# Designing a minibinder for an RHS repeat protein

The starting design is a 67-residue minibinder that lays four strands and a loop across the strands of an RHS repeat domain-containing protein from Rosenbergiella epipactidis.

Target sequence: RYRSASNELNHFEYDAVGQLTTTRNGQGEVITREWDSRGRMIGLRNPNQQRYQFIWGADSQLIAQVGLDGVTTRHYYDAAGRARAQTFAHDH

Starting design: GWDYELLHEPIHPARRADGTRVIYTLETYDAVNRDDPRDRRLEVFLVEVDERGRRTPLAGFSAPVPN

Here is the predicted structure of the unmutated complex.
Amino acid sequence: RYRSASNELNHFEYDAVGQLTTTRNGQGEVITREWDSRGRMIGLRNPNQQRYQFIWGADSQLIAQVGLDGVTTRHYYDAAGRARAQTFAHDH
Amino acid sequence: GWDYELLHEPIHPARRADGTRVIYTLETYDAVNRDDPRDRRLEVFLVEVDERGRRTPLAGFSAPVPN
Repeated sequence: RYRSASNELNHFEYDAVGQLTTTRNGQGEVITREWDSRGRMIGLRNPNQQRYQFIWGADSQLIAQVGLDGVTTRHYYDAAGRARAQTFAHDH
Repeated sequence: GWDYELLHEPIHPARRADGTRVIYTLETYDAVNRDDPRDRRLEVFLVEVDERGRRTPLAGFSAPVPN
């Protein structure tokens, strides 16, 4: 059952395994999530339809965030698991 | 309880469909359990910041770290 009342309708969509893929709030803001086969987020679209990408390691650690305009943040972990981040920009 | 350290928050200027100026950030934290410091997580949040500086968390996830 679809309702099209502006700013009063919250909407949720799920993939075949029940993971949340799309939300739309009462302000019309849409967020889209993409998941890999292990249930880890690999894509996220903000309400401006800009997509962030997430790259995962074999132990399900987050290796990198691929942002907008070629900006990538890579994560490194020391022996205790403490994270640090380094941001890289693409050349033009 | 948990201690959070902000690692970075890249800023992405944007506009809502109605033309309103906003900023989207991906705030990334190193989170550590005060009761067991080997229990750590990396947490990522998509945050919308309006022209008045009000912050609205929109989405996020938590990831384990290697140990």

The binder's L26, L42, L46 and F61 rest on a largely hydrophobic target surface that includes L44, Y52, F54, W56 and L62. Binder E5 and R16 form salt bridges with target R82 and E29. Every structure and change in binding here is computed, not measured.

## Design 1

For R to E at position 15 and F to L at position 61, the predicted outcome against the start is a large loss. Position 15 only grazes target N48 either way. Binder F61 spans target M41, F54, W56 and L62, but leucine reaches only M41 and F54, which probably leaves this patch underfilled.

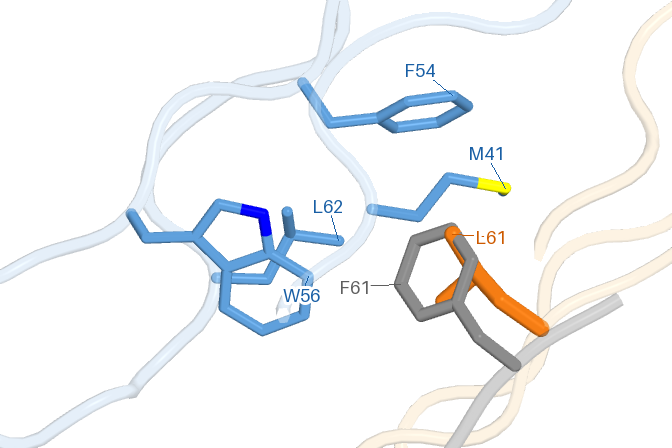
F to L at position 61 beside M41, F54, W56 and L62, with the old side chain gray, the new one orange and target residues blue. These views use one predicted model apiece and draw its polar contacts as dashes; the description keeps to bonds found in a majority of the models.

## Design 2

With T to S at position 28, L to Y at position 46 and F to Y at position 61, the binder is predicted to bind far less readily. No reliable pose emerges. The tyrosines bring hydroxyls to hydrophobic sites, while serine might keep threonine's hydrogen bond to target Q65, but the effects cannot be separated.

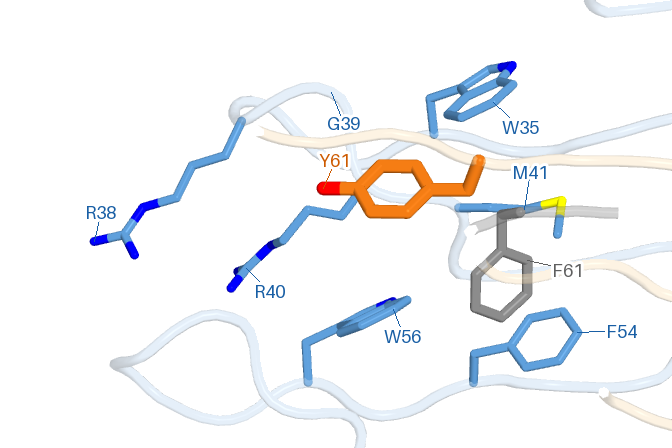
F to Y at position 61, with target residues including M41, F54 and W56.

## Design 3

If you mutate E to V at position 9, P to E at position 10 and D to F at position 30, predicted binding goes up. Binder F30 lies against target R82 and A83, which aspartate only brushed, plausibly burying more nonpolar surface. Binder E10 comes near the target, V9 makes no lasting contact, and H8 gains a hydrogen bond to target T87. All three mutations carry forward.

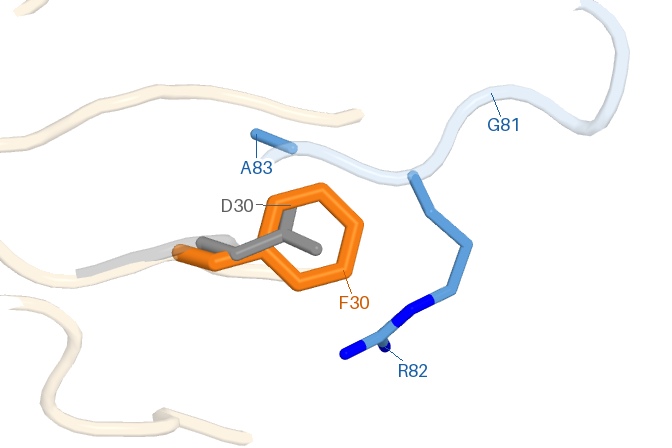
D to F at position 30 beside target G81, R82 and A83.

## Design 4

Swapping H to Y at position 12, L to N at position 26 and L to Q at position 42 leaves a much weaker predicted binder than design 3. Its placement is uncertain. The leucines covered target Y52, F54, L62, H75 and Y77, which polar amides probably suit poorly. The larger ring beside target L68 may also matter.

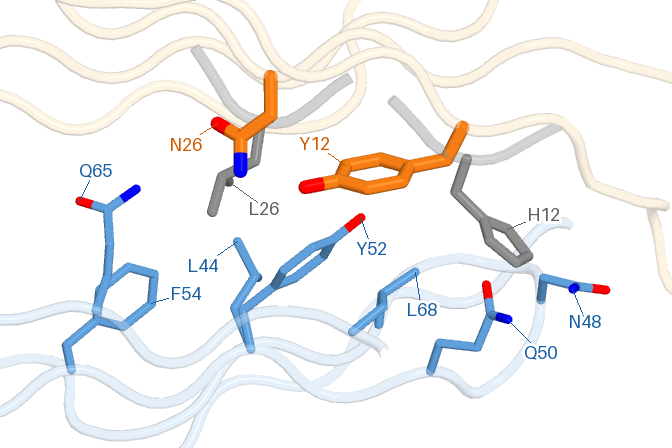
H to Y at position 12 and L to N at position 26, overlaid on the earlier pose near target Y52, F54 and L68.

## Design 5

The variant with H to L at position 8 and L to I at position 46 is, by the model's reckoning, weaker than the best design so far. Isoleucine keeps leucine's partners, target L44, N46 and Y52. Binder L8 still touches target T73 but cannot make histidine's hydrogen bonds to T73 and T87, a likely cost.

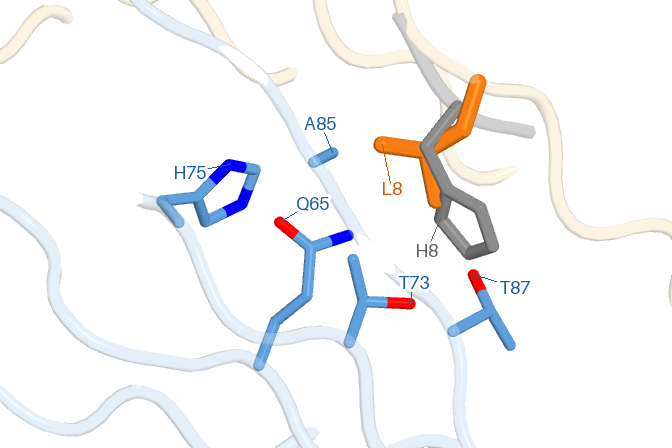
H to L at position 8 near target T73 and T87.

## Design 6

Versus design 3, a variant with R to Y at position 16, E to K at position 48 and A to I at position 59 is predicted to bind worse. The salt bridge to target E29 passes from binder R16 to K48, and Y16 hydrogen-bonds to E29. Binder I59 adds target R33 and M41, while F61 loses target L62, so the extra bulk may disturb neighboring packing.

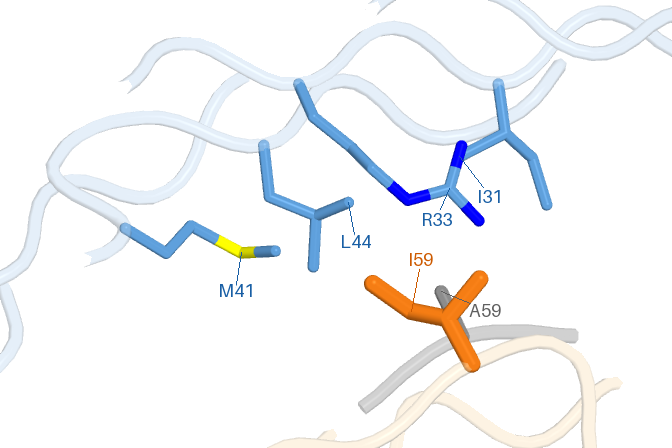
A to I at position 59 among target I31, R33, M41 and L44.

## Design 7

For L to M at position 26, A to Y at position 59 and P to K at position 66, the computed outcome is a large loss. Methionine keeps target Y52 and F54, and tyrosine again extends position 59 to target R33 and M41. Lysine gains target D59 and a backbone hydrogen bond to Q61 but gives up proline's contact with Y77. The contacts do not single out a cause.

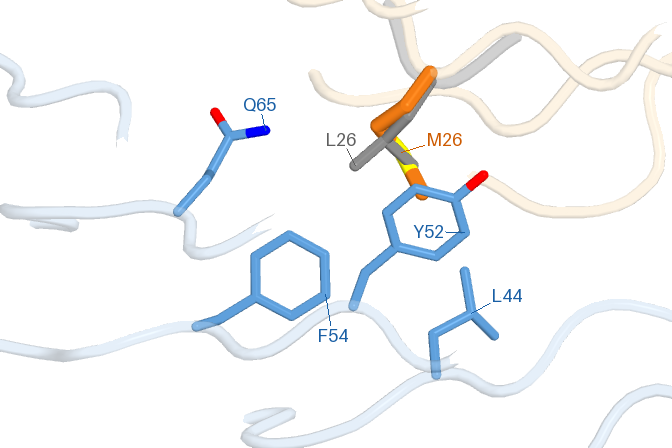
L to M at position 26 near target Y52 and F54.

## Design 8

With L to A at position 46 and A to E at position 63, the binder is expected to bind far less readily. It has no dependable pose. Alanine is probably too short to cover target L44, N46 and Y52, and glutamate puts a charge where a methyl group met target W56.

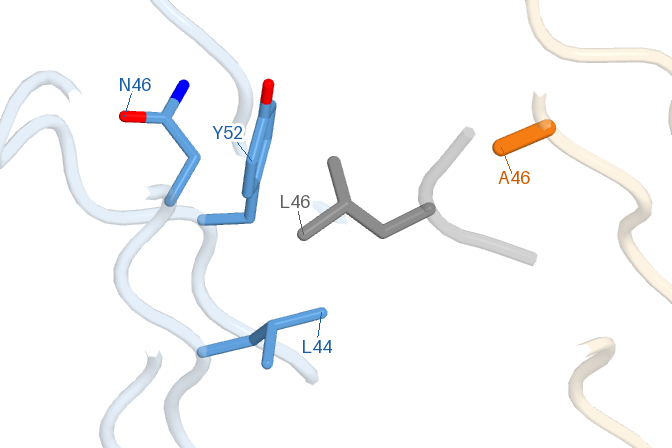
L to A at position 46, overlaid on the earlier pose beside target L44, N46 and Y52.

## Design 9

If you mutate L to A at position 7, T to Y at position 28 and F to M at position 30, predicted binding drops sharply. The model cannot place this variant reliably. Binder L7 and F30 covered the target's R82 to R84 stretch, and a tyrosine may not fit where T28 met target Q65 and H75.

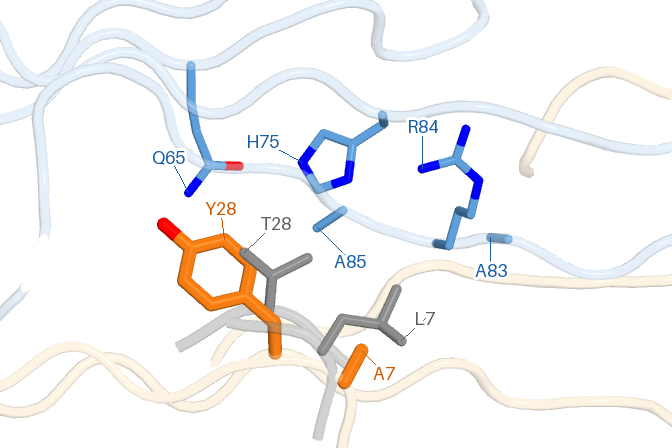
L to A at position 7 and T to Y at position 28, overlaid on the earlier pose near target Q65, H75, A83 and R84.

## Design 10

Swapping E to K at position 10 and L to A at position 42 gives a far weaker predicted binder. The pose is unresolved. Binder E10 touched the target only lightly, so the likelier cost is removing leucine's bulk from target L62, H75 and Y77.

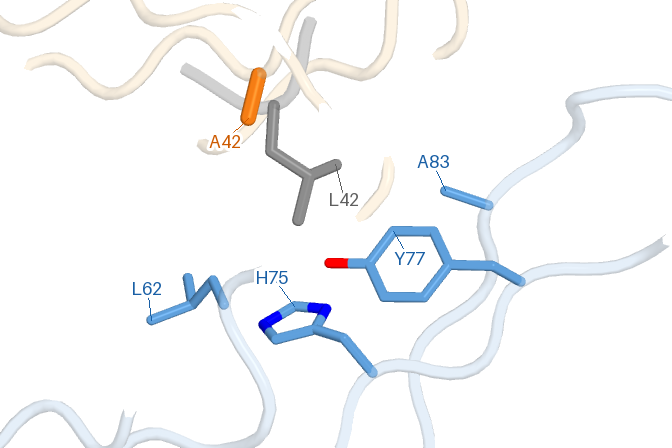
L to A at position 42, overlaid on the earlier pose beside target L62, H75 and Y77.

## Design 11

The variant with E to P at position 5, R to K at position 15 and V to E at position 65 is modelled as far weaker than design 3. No trustworthy pose results. Proline cannot form a salt bridge with target R82 and may distort the strand, while glutamate replaces a hydrophobic partner of target Y77.

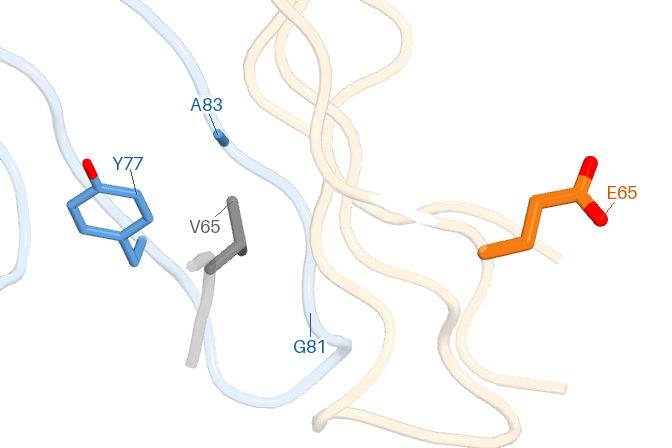
V to E at position 65, overlaid on the earlier pose near target Y77, G81 and A83.

## Design 12

Versus the best design so far, F to L at position 30 with E to A at position 48 is predicted to bind about equally well. Leucine only skims target R82 and A83, and binder E5 loses its salt bridge. Alanine removes a negative charge near target E29, which may compensate. Design 3 stays in place.

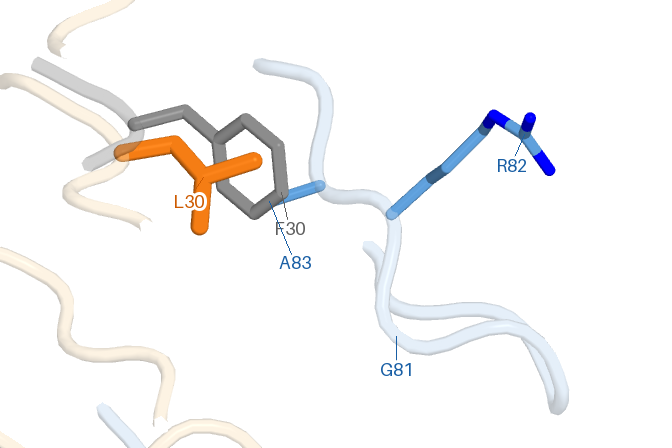
F to L at position 30 beside target G81, R82 and A83.

## Design 13

For E to R at position 5, G to Y at position 60 and P to A at position 66, the predicted outcome is a large loss. Arginine trades the salt bridge with target R82 for a hydrogen bond to the target's A83 backbone. Tyrosine scarcely reaches target R33, and alanine loses proline's packing on target Q61 and Y77. Binder F61 also leaves target L62, so several losses may add up.

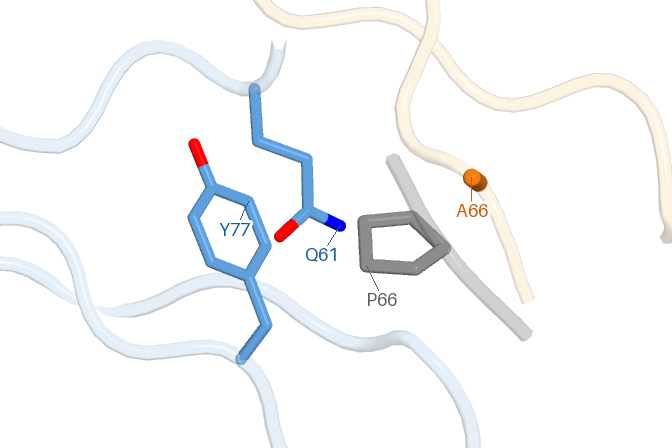
P to A at position 66 beside target Q61 and Y77.

## Design 14

With E to R at position 10, R to A at position 40 and L to A at position 58, the binder is predicted to bind less readily. Binder R10 gains a salt bridge with target D69. However, A40 loses arginine's hydrogen bonds to the target backbone at A80 and G81, and A58 no longer covers target I31 and P47. These losses apparently outweigh the gain.

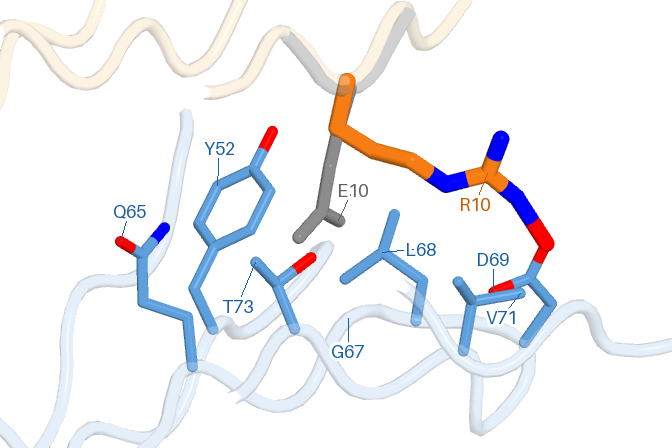
E to R at position 10 near target L68, D69 and V71.

## Design 15

If you mutate R to K at position 16 and F to E at position 30, computed binding goes down. Lysine preserves the salt bridge with target E29. Glutamate hydrogen-bonds to the target's A83 backbone but gives up packing on R82, and binder E5 and R40 lose their polar contacts. An acid here seems a poor substitute for the ring.

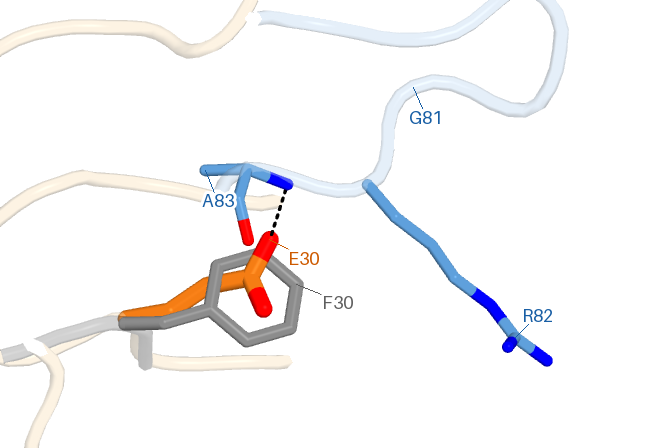
F to E at position 30 beside target G81, R82 and A83.

## Design 16

Swapping E to P at position 10, F to D at position 30 and F to R at position 45 leaves a much weaker predicted binder. The first two restore starting residues, losing F30's packing on target R82 and A83. Binder R40 again sits near the like charge of R82. Position 45 has no lasting target contact with either residue, so its share is unclear.

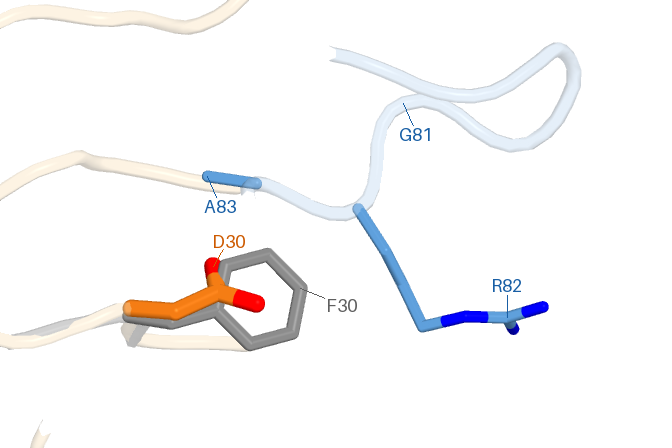
F to D at position 30 beside target G81, R82 and A83.

## Design 17

The variant with F to E at position 45 and P to V at position 57 is, by the model's reckoning, stronger than design 3. Neither position holds a target contact before or after, so contacts do not explain this. Valine may suit the binder's strand better than proline. Both mutations carry forward.

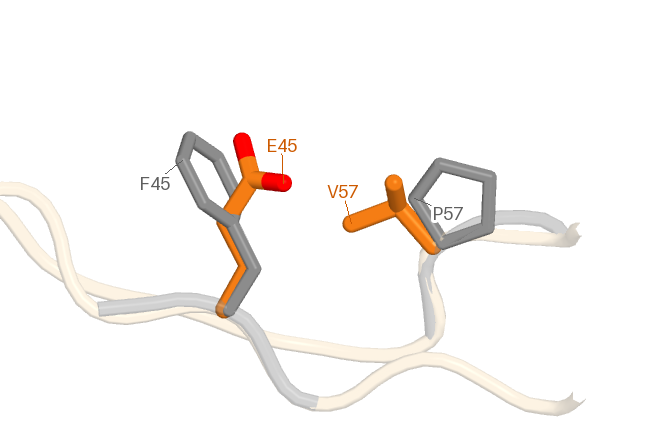
F to E at position 45 and P to V at position 57, with no target residue near enough to draw.

## Design 18

Versus design 17, a variant with E to K at position 5, A to R at position 14 and L to F at position 42 is predicted to bind far worse. Its pose is uncertain. Lysine may repel target R82, arginine may crowd target N48, and phenylalanine may overfill the site at target L62, H75 and Y77.

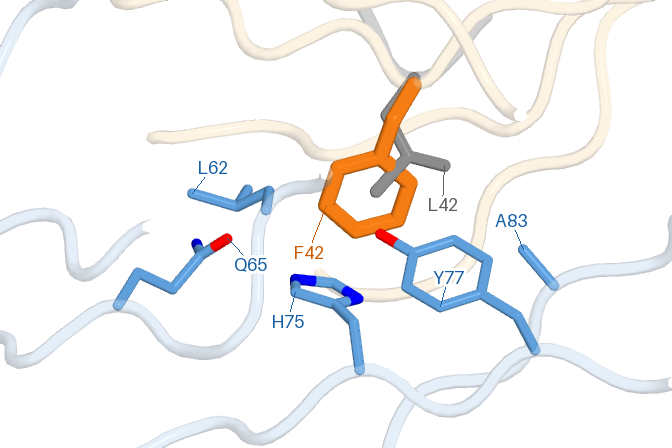
L to F at position 42, overlaid on the earlier pose beside target L62, H75 and Y77.

## Design 19

For I to R at position 11, H to T at position 12 and T to Y at position 25, the predicted outcome against design 17 is a gain. Positions 11 and 25 have no lasting target contact. Threonine keeps target L68 but loses Y52, while binder E10 now packs against target G67 and hydrogen-bonds to the L68 backbone, despite nearby D69. The smaller residue may let this strand settle closer. All three mutations are kept.

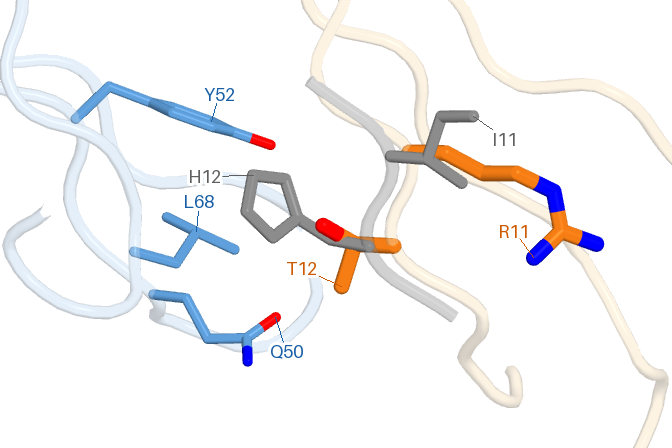
H to T at position 12 and I to R at position 11 near target Q50, Y52 and L68.

## What this target wants from a binder

Design 19 is the best overall, with a confidently modelled interface and far better predicted binding than the start. It carries V9, E10, R11, T12, Y25, F30, E45 and V57.

Final design: GWDYELLHVERTPARRADGTRVIYYLETYFAVNRDDPRDRRLEVELVEVDERGRRTVLAGFSAPVPN

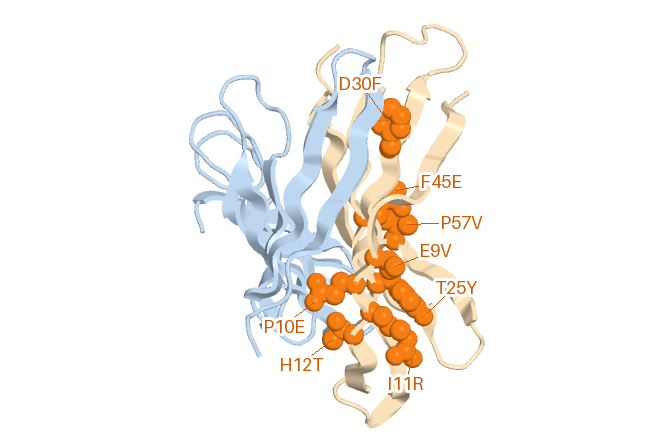
The final complex, with the target pale blue, the binder pale orange and side chains that differ from the start as orange spheres.

Mutations always came in groups, so preferences at single positions are inferences. The predictions favor a closely fitted hydrophobic center: binder leucines at 26, 42 and 46 over target Y52, F54, L62, H75 and L44, and phenylalanine at 61 reaching from target M41 to W56. At the edges, they favor binder F30 against target R82 and A83, L7 and L58 for further packing, and V65 and P66 against target Y77.

Among polar contacts, they favor binder H8 by target T73 and T87, T28 by Q65, R40 by the A80 and G81 backbone, and E5 and R16 opposite R82 and E29.

The predictions argue against resizing or adding polarity to the central side chains, bulk at binder position 59, an acid at 30 and a positive charge at 5.